The target was a DUF559 domain-containing protein from Gammaproteobacteria.

Target sequence: MENSKQLRKQMTPEEFRLWYLLRGRRFFGYKFRRQMPIGPYVADFACFKAKLIIELDGGQHQSKEKYDSRRTEFLHTNGWEVVRFWNNEFTSQEEEVLTVILQKLQSLMPSP

Starting nanobody, numbered sequentially along the chain: EVQLVESGGGLVQPGGSLTLSCAASGSTSGIDAMAWYRQAPGKKRELVAGIDTDGNTAYMDSVKGRFTISRDNAKNSVYLQMNSLRAEDTAVYYCAAPDIYEIDKPYWGQGTLVTVSS

Folding the sequences together gives this model.
């Protein structure tokens, strides 16, 4: 029982870094939630007011659900914008990734 | 300012165990995450494990199941229990705490050397 609760709190190193950058409204005042339920799906990071989902992808085994066309259509039909980055893309080009995220947020919700 | 002091490094045989400790002092009220990094000669510094005040953790793949990070929020201290050590774990281990005012420029400790050798 204790191990199952701890496993639900585990992240990849890239997710940990991104969450650190986003949590507590520290990314330009926007509020993000981690592991946010949206219908039958779970979003890695979501800004509810902007309806923006950010997802990091580290491999083929983990990415299959995120690339499911049913999931993508459900999220879009419910008004969510989804941006995805590879883990190595985020690690090697962090500033560029953060710039894309900010541009999306500003387009969707100009003021946090 | 924040000062980070690591301890617990040393020489250990393969299969052995060590516990690293990092204590944060100074202006610590904004520290909500702490992490261990390591750097082996000729390699870039890499995240080994991280923990935040909500209890979320992260581990690099090669240490999962062998290393455990933990935090004492009251002491602003973080610990790394390293079990089943391998030669490839040999590195200088650094404690890091992010600066809440300059989020991309963490505070670093001076490092503690871990050597795994028979």
């Amino acid at each position: 029982m204790e191990n199952s609760k701890q496993l639900r709190k585990q992240m990849t190193p890239e997710e940990f870094r991104l969450w650190y950058l986003l949590r507590g409204r520290r990314f330009f005042g926007y509020k993000f939630r981690r592991q946010m339920p949206i219908g039958p799906y779970v979003a890695d990071f979501a800004c509810f007011k902007a309806k923006l989902i950010i997802e990091l992808d580290g491999g083929q085994h983990q990415s299959k659900e995120k690339y499911d066309s049913r999931r993508t259509e459900f999220l879009h039909t419910n008004g969510w914008e989804v941006v995805r980055f590879w883990n190595n893309e985020f690690t090697s080009q962090e500033e560029e990734v953060l710039t894309v995220i900010l541009q999306k947020l500003q387009s969707l919700m100009p003021s946090p | 300012e924040v000062q980070l002091v690591e301890s617990g490094g040393g020489l250990v045989q393969p299969g052995g165990s060590l516990t690293l400790s990092c204590a944060a002092s100074g202006s610590t009220s904004g520290i909500d995450a702490m992490a261990w990094y390591r750097q082996a000669p000729g390699k870039k510094r890499e995240l080994v494990a991280g923990i935040d005040t909500d209890g979320n953790t992260a581990y690099m793949d090669s240490v999962k199941g062998r290393f455990t990070i933990s935090r004492d929020n009251a002491k602003n201290s973080v610990y790394l229990q390293m079990n089943s050590l391998r030669a490839e774990d040999t590195a200088v281990y650094y404690c890091a705490a992010p600066d809440i005012y300059e989020i991309d420029k963490p505070y670093w400790g001076q490092g503690t050397l871990v050597t795994v050798s028979s």

Every structure and binding outcome here was computed, and none was measured.

## Round 1: D52->A

With D52->A, predicted binding deteriorated relative to the starting design, which remained the template (the best design so far). The binder's D52, in CDR2, had rested against target R23 and formed a salt bridge with it. Alanine has neither the charge nor the reach for that, which may be why the variant could not be placed reliably on the target.

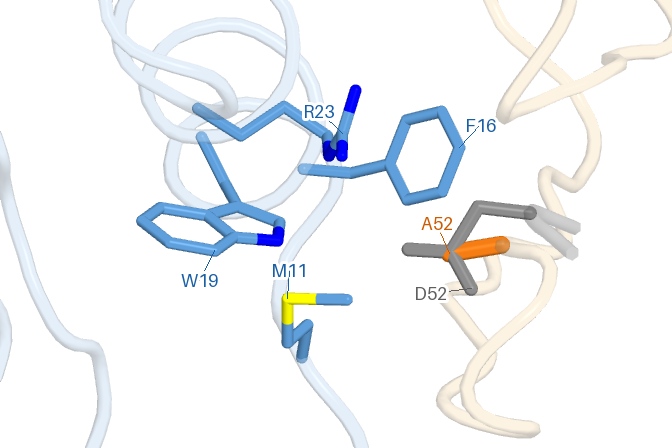
D52->A beside target M11, F16, W19 and R23, with the old side chain gray, the new one orange and target residues blue. Throughout, dashed lines are the polar contacts of just the one model drawn; the text goes by what most predictions agree on, which may be fewer bonds.

## Round 2: D54->G + I103->P

The D54->G + I103->P variant was expected to bind less tightly than the template. Binder D54 had paired with target R23 and made a backbone hydrogen bond to K9, while I103 in CDR3 had leaned on target Y20, L21 and R26. No dependable pose emerged, and either swap could have been responsible.

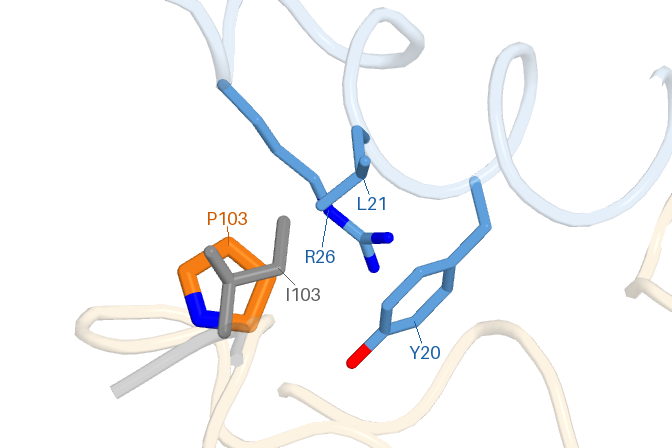
I103->P with target Y20, L21 and R26.

## Round 3: D54->T + I103->Q

For the binder carrying D54->T + I103->Q, modelled association was disfavored relative to the template. These residues are gentler on a backbone than glycine and proline, yet the placement was again uncertain. Losing the charge facing target R23, or the hydrophobic side chain against Y20 and L21, could explain it.

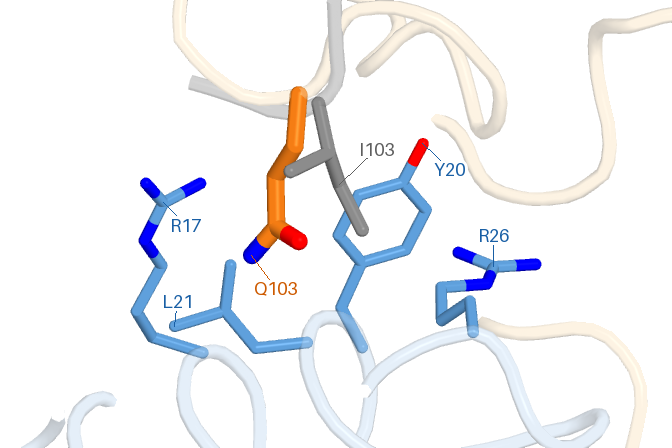
I103->Q laid onto the earlier pose, with target R17, Y20, L21 and R26.

## Round 4: D104->G

D104->G was worth a look, because it improved predicted binding. The binder's aspartate in CDR3 had only grazed target R17, and glycine grazed R17 and L21. Elsewhere, binder D32 settled against target R23, while binder I103 eased away from target Y20. These contacts did not clearly explain the gain, though glycine may have let the loop relax. The variant became the template.

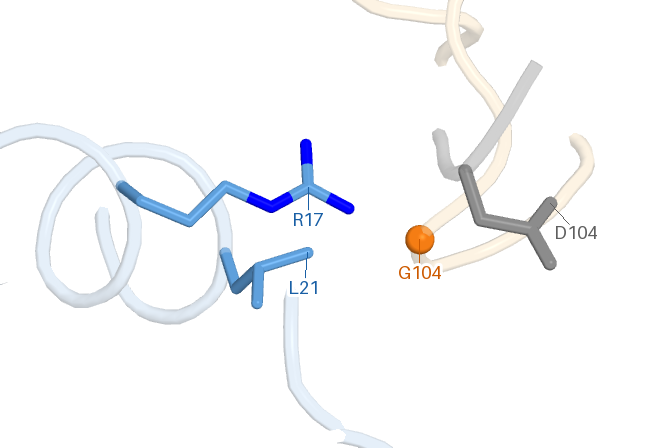
D104->G with target R17 and L21.

## Round 5: G50->S + D99->I

Against the template, G50->S + D99->I lost heavily on predicted affinity. Binder G50 had sat at the edge of target F16, and binder D99 at the edge of target Y20. Such faint contacts said little about so large a drop. Crowding was possible, but there was no trustworthy complex in which to check.

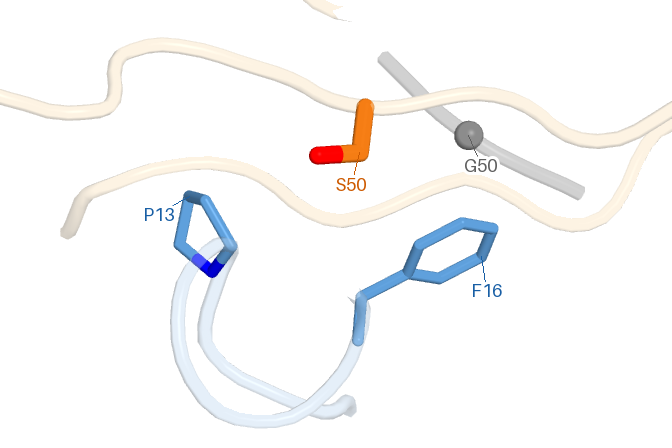
G50->S with target P13 and F16.

## Round 6: N56->S + P106->L

With N56->S + P106->L, computed binding deteriorated sharply from the template's. Binder N56 had lain against target M11 and hydrogen-bonded to R34, whereas binder P106 had merely brushed target Y20. Serine may be too short to do the asparagine's job, but the pose was unresolved and neither swap was tested alone.

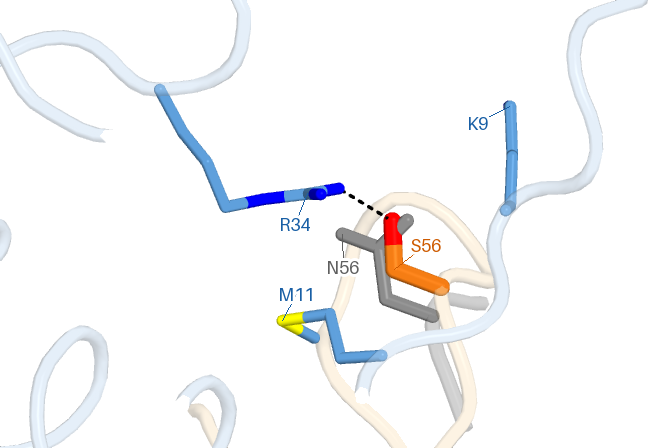
N56->S with target K9, M11 and R34.

## Round 7: A35->V

The A35->V variant was predicted to hold the target less tightly than the template. A35, in CDR1, had been just within reach of target F16, and the valine version found no convincing fit. More hydrophobic bulk near an aromatic ring can help, but this spot may have lacked room for a branched side chain.

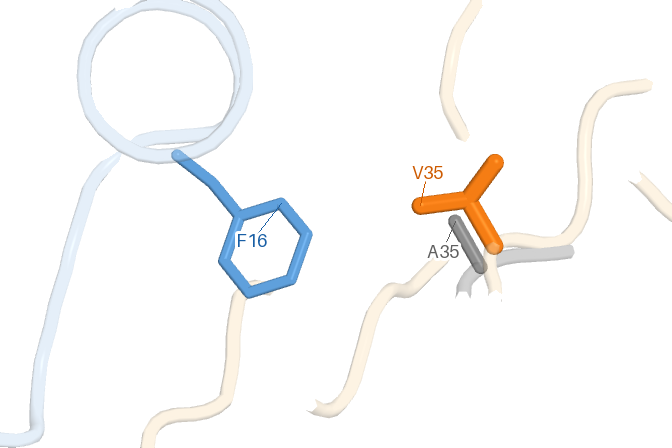
A35->V with target F16.

## Round 8: D52->F + P98->M

For the binder carrying D52->F + P98->M, predicted association was favored over the template. Where binder D52 had engaged only target R23, phenylalanine gave up the salt bridge and spread across M11, F16, W19, Y20 and R23. Binder M98 kept proline's contact with target Y20 and added F16.

Nearby, binder L47 reached target F16, and binder T57 and Y59 gained hydrogen bonds to the target backbone at K9 and M11, respectively. In exchange, binder D54 lost its bond to target K9, and binder D32 and N56 drew back from target R23 and M11. Covering the aromatic patch probably outweighed these losses, although neither swap could be credited alone. Both were carried forward.

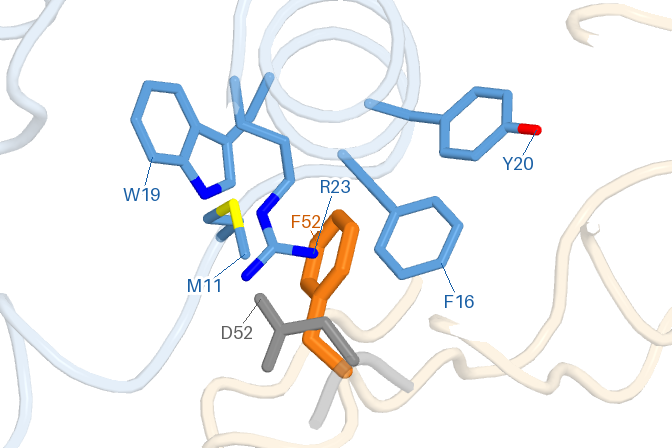
D52->F with target M11, F16, W19, Y20 and R23.

## Round 9: D32->G

D32->G deserved a look, because it severely impaired predicted binding compared with the template. D32, in CDR1, had formed salt bridges with target R23 and R26. Glycine offers those arginines no charge, and the binder's position became uncertain, suggesting that this acid was an important anchor.

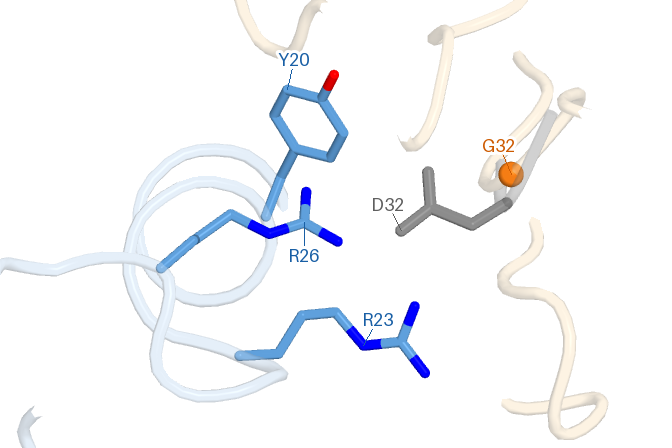
D32->G laid onto the earlier pose, with target Y20, R23 and R26.

## Round 10: F52->A + D99->L

Against the template, F52->A + D99->L lost by a wide margin on computed affinity. Alanine removed the binder ring that had covered target M11, F16, W19, Y20 and R23, a plausible reason why no clear pose remained. Binder D99 had by then made a backbone hydrogen bond to target Y20, so its replacement may also have mattered.

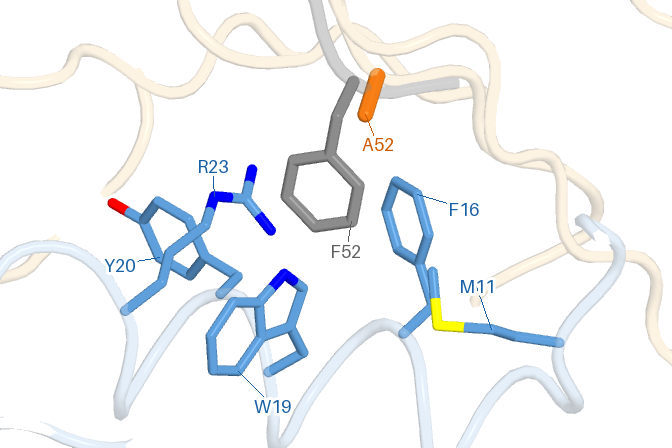
F52->A with target M11, F16, W19, Y20 and R23.

## Round 11: F52->W + T57->W

With F52->W + T57->W, modelled binding fell below the template's. Binder W52 kept most of phenylalanine's partners but lost target M11. Binder W57 retained the backbone pairing with target K9 and M11 and lay against Q10, but lacked threonine's extra hydrogen bond to K9.

Binder A35 and G104 gained contacts with target F16 and Y20. However, the salt bridges from binder D32 to target R26 and binder D54 to target R23 disappeared, as did binder Y59's bond to target M11. The larger rings may have nudged the interface out of alignment.

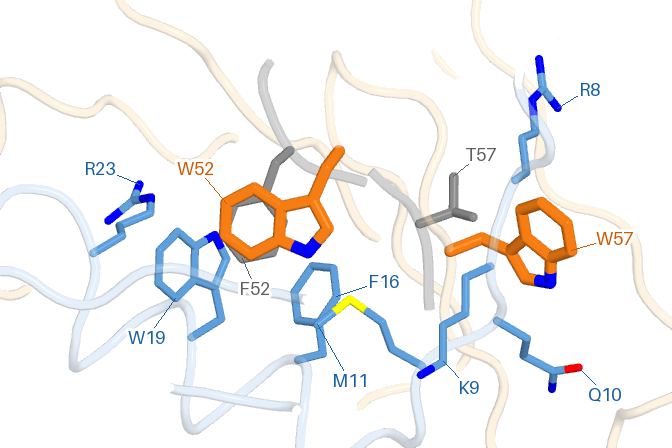
F52->W + T57->W with target residues including K9, Q10, M11, F16, W19 and R23.

## Round 12: F52->L + T57->E

The F52->L + T57->E variant was expected to bind more weakly than the template. Binder L52 still met target M11, F16, W19 and R23 but missed Y20. Binder E57 kept the backbone pairing with target M11 and lost the bonds to K9. New contacts from binder A33 to target Y20 and binder T53 to target R23 apparently did not compensate.

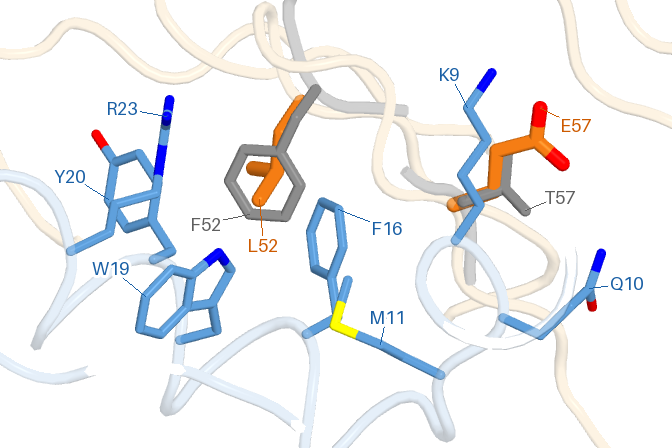
F52->L + T57->E with target K9, Q10, M11, F16, W19, Y20 and R23.

## Round 13: F52->V

For the binder carrying F52->V, computed association was strongly disfavored relative to the template. This lone swap isolated the value of the binder's phenylalanine, and it left no reliable complex. Valine is hydrophobic too, but was probably too short to span the target from M11 to Y20 and R23.

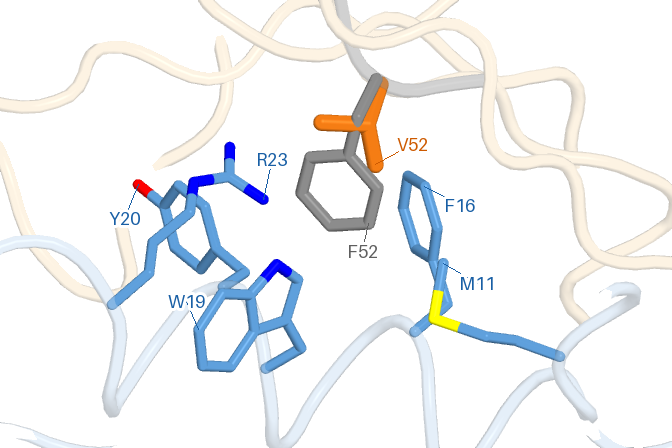
F52->V with target M11, F16, W19, Y20 and R23.

## Round 14: T57->H + D99->G

T57->H + D99->G merited a look, because it improved modelled binding over the template. Binder H57 preserved the backbone pairing with target K9 and M11, trading threonine's extra hydrogen bond for close contact with K9 and Q10. Binder G99 kept the backbone bond to target Y20, which evidently needed no side chain.

Binder N56 also returned to target M11, while binder Y59 lost its hydrogen bond there. The gain could have come from histidine's broader surface, a more flexible CDR3, or both. The pair joined the template.

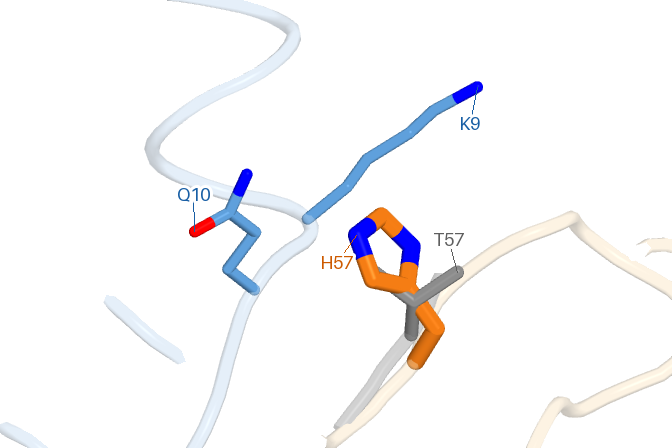
T57->H with target K9 and Q10.

## Round 15: G50->M

Against the template, G50->M lost badly on predicted affinity. Binder G50 had made only glancing contact with target F16, and the methionine variant had no well-defined placement. Glycine's contribution may have been the space it left for that ring.

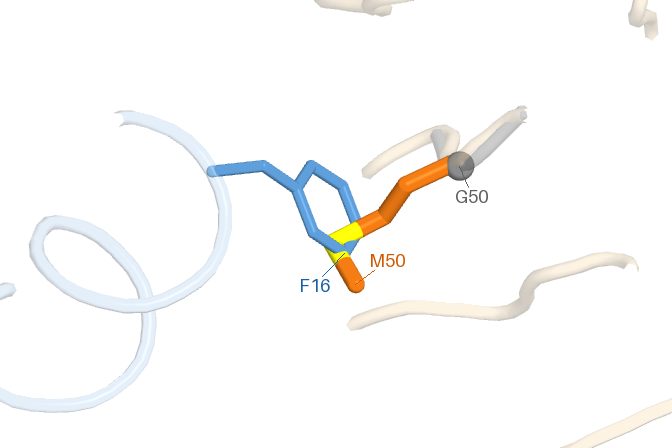
G50->M laid onto the earlier pose, with target F16.

## Round 16: G50->F + F52->L

With G50->F + F52->L, predicted binding dropped far below the template's. In effect, the binder's aromatic ring moved from position 52, where it had covered the target's hydrophobic patch, to the apparently tight spot beside target F16. No credible pose resulted, consistent with crowding at 50, poorer coverage at 52, or both.

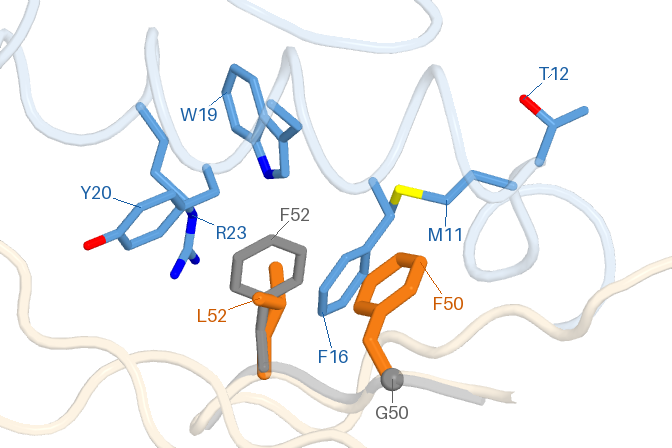
G50->F + F52->L laid onto the earlier pose, with target M11, T12, F16, W19, Y20 and R23.

## Round 17: D54->N

The D54->N variant was expected to bind far less tightly than the template. Binder D54 had formed a salt bridge with target R23, and asparagine keeps nearly the same shape without the charge. That so small a change left the complex unresolved suggested that the charge itself mattered.

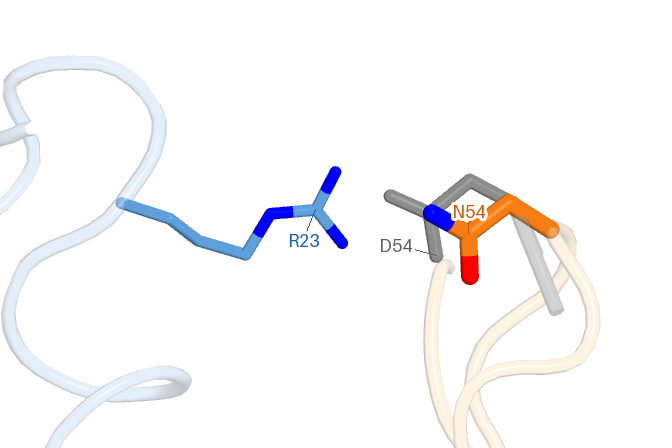
D54->N with target R23.

## Round 18: G55->V + Y59->M

For the binder carrying G55->V + Y59->M, modelled association was heavily disfavored relative to the template. Before and after, binder position 55 only skimmed target K9, and position 59 skimmed target M11 and P13. These contacts did not explain the loss, but the overall pose shifted, perhaps because valine strained a CDR2 turn suited to glycine.

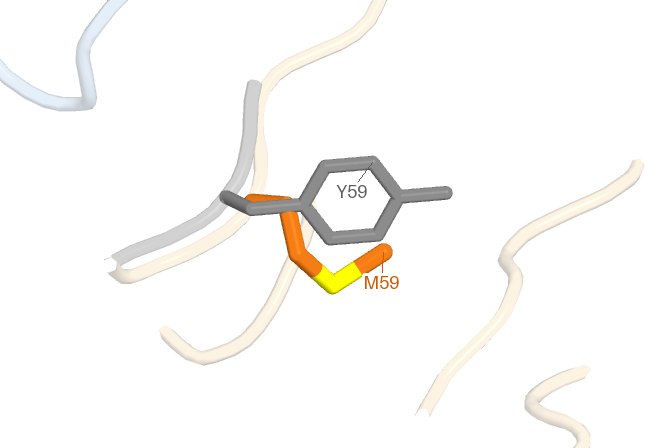
Y59->M, with no target residue close enough to be drawn.

## Round 19: F52->L + D54->M

F52->L + D54->M was worth examining, because it greatly impaired predicted binding relative to the template. The binder lost both its ring over the target's aromatic patch and an acid facing target R23, and could no longer be positioned with confidence. Earlier rounds suggested that either loss could have contributed.

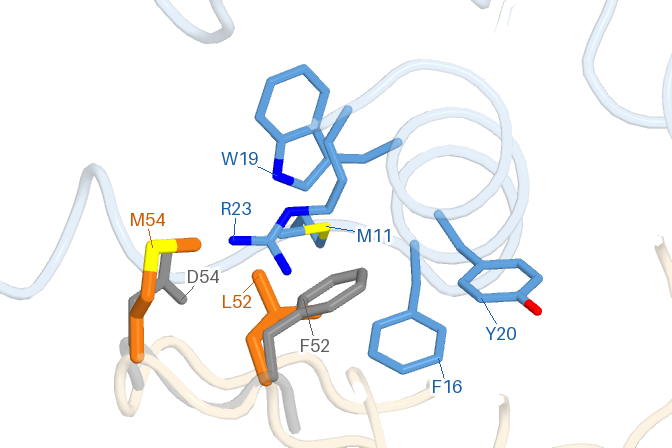
F52->L + D54->M laid onto the earlier pose, with target M11, F16, W19, Y20 and R23.

## The resulting design

The best design overall came from round 14 and carried D52->F + T57->H + P98->M + D99->G + D104->G. Its predicted binding was far better than the starting nanobody's, and its interface was modelled with confidence.

Final sequence: EVQLVESGGGLVQPGGSLTLSCAASGSTSGIDAMAWYRQAPGKKRELVAGIFTDGNHAYMDSVKGRFTISRDNAKNSVYLQMNSLRAEDTAVYYCAAMGIYEIGKPYWGQGTLVTVSS

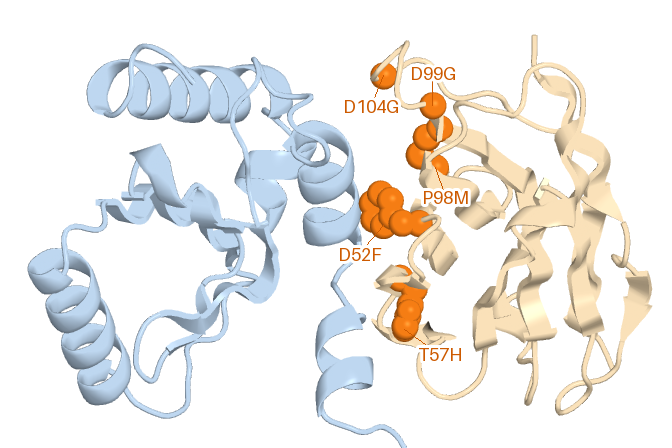
The whole final complex, with the target pale blue, the binder pale orange and side chains that differ from the start as orange spheres.

## What this target wants from a binder

The predictions favored a hydrophobic center bordered by negative charge. At binder position 52, phenylalanine fitted best across target M11, F16, W19, Y20 and R23. Valine fared far worse, and variants with alanine, leucine or tryptophan also fell behind. Binder L47, A58, M98 and I103 extended the nonpolar contact, while the acids D32 and D54 both paired with target R23, and D32 also with R26.

Backbone hydrogen bonds completed the modelled interface, from binder H57 to target K9 and M11 and from binder G99 to target Y20, alongside binder N56's bond to target R34. Glycine was favored over aspartate at binder position 104, whereas H57, M98 and G99 were supported only as members of pairs.

The predictions argued against removing the binder's charge at 32 or 54, shrinking the ring at 52, or adding bulk at G50 and A35, where small residues seemed to leave room for target F16.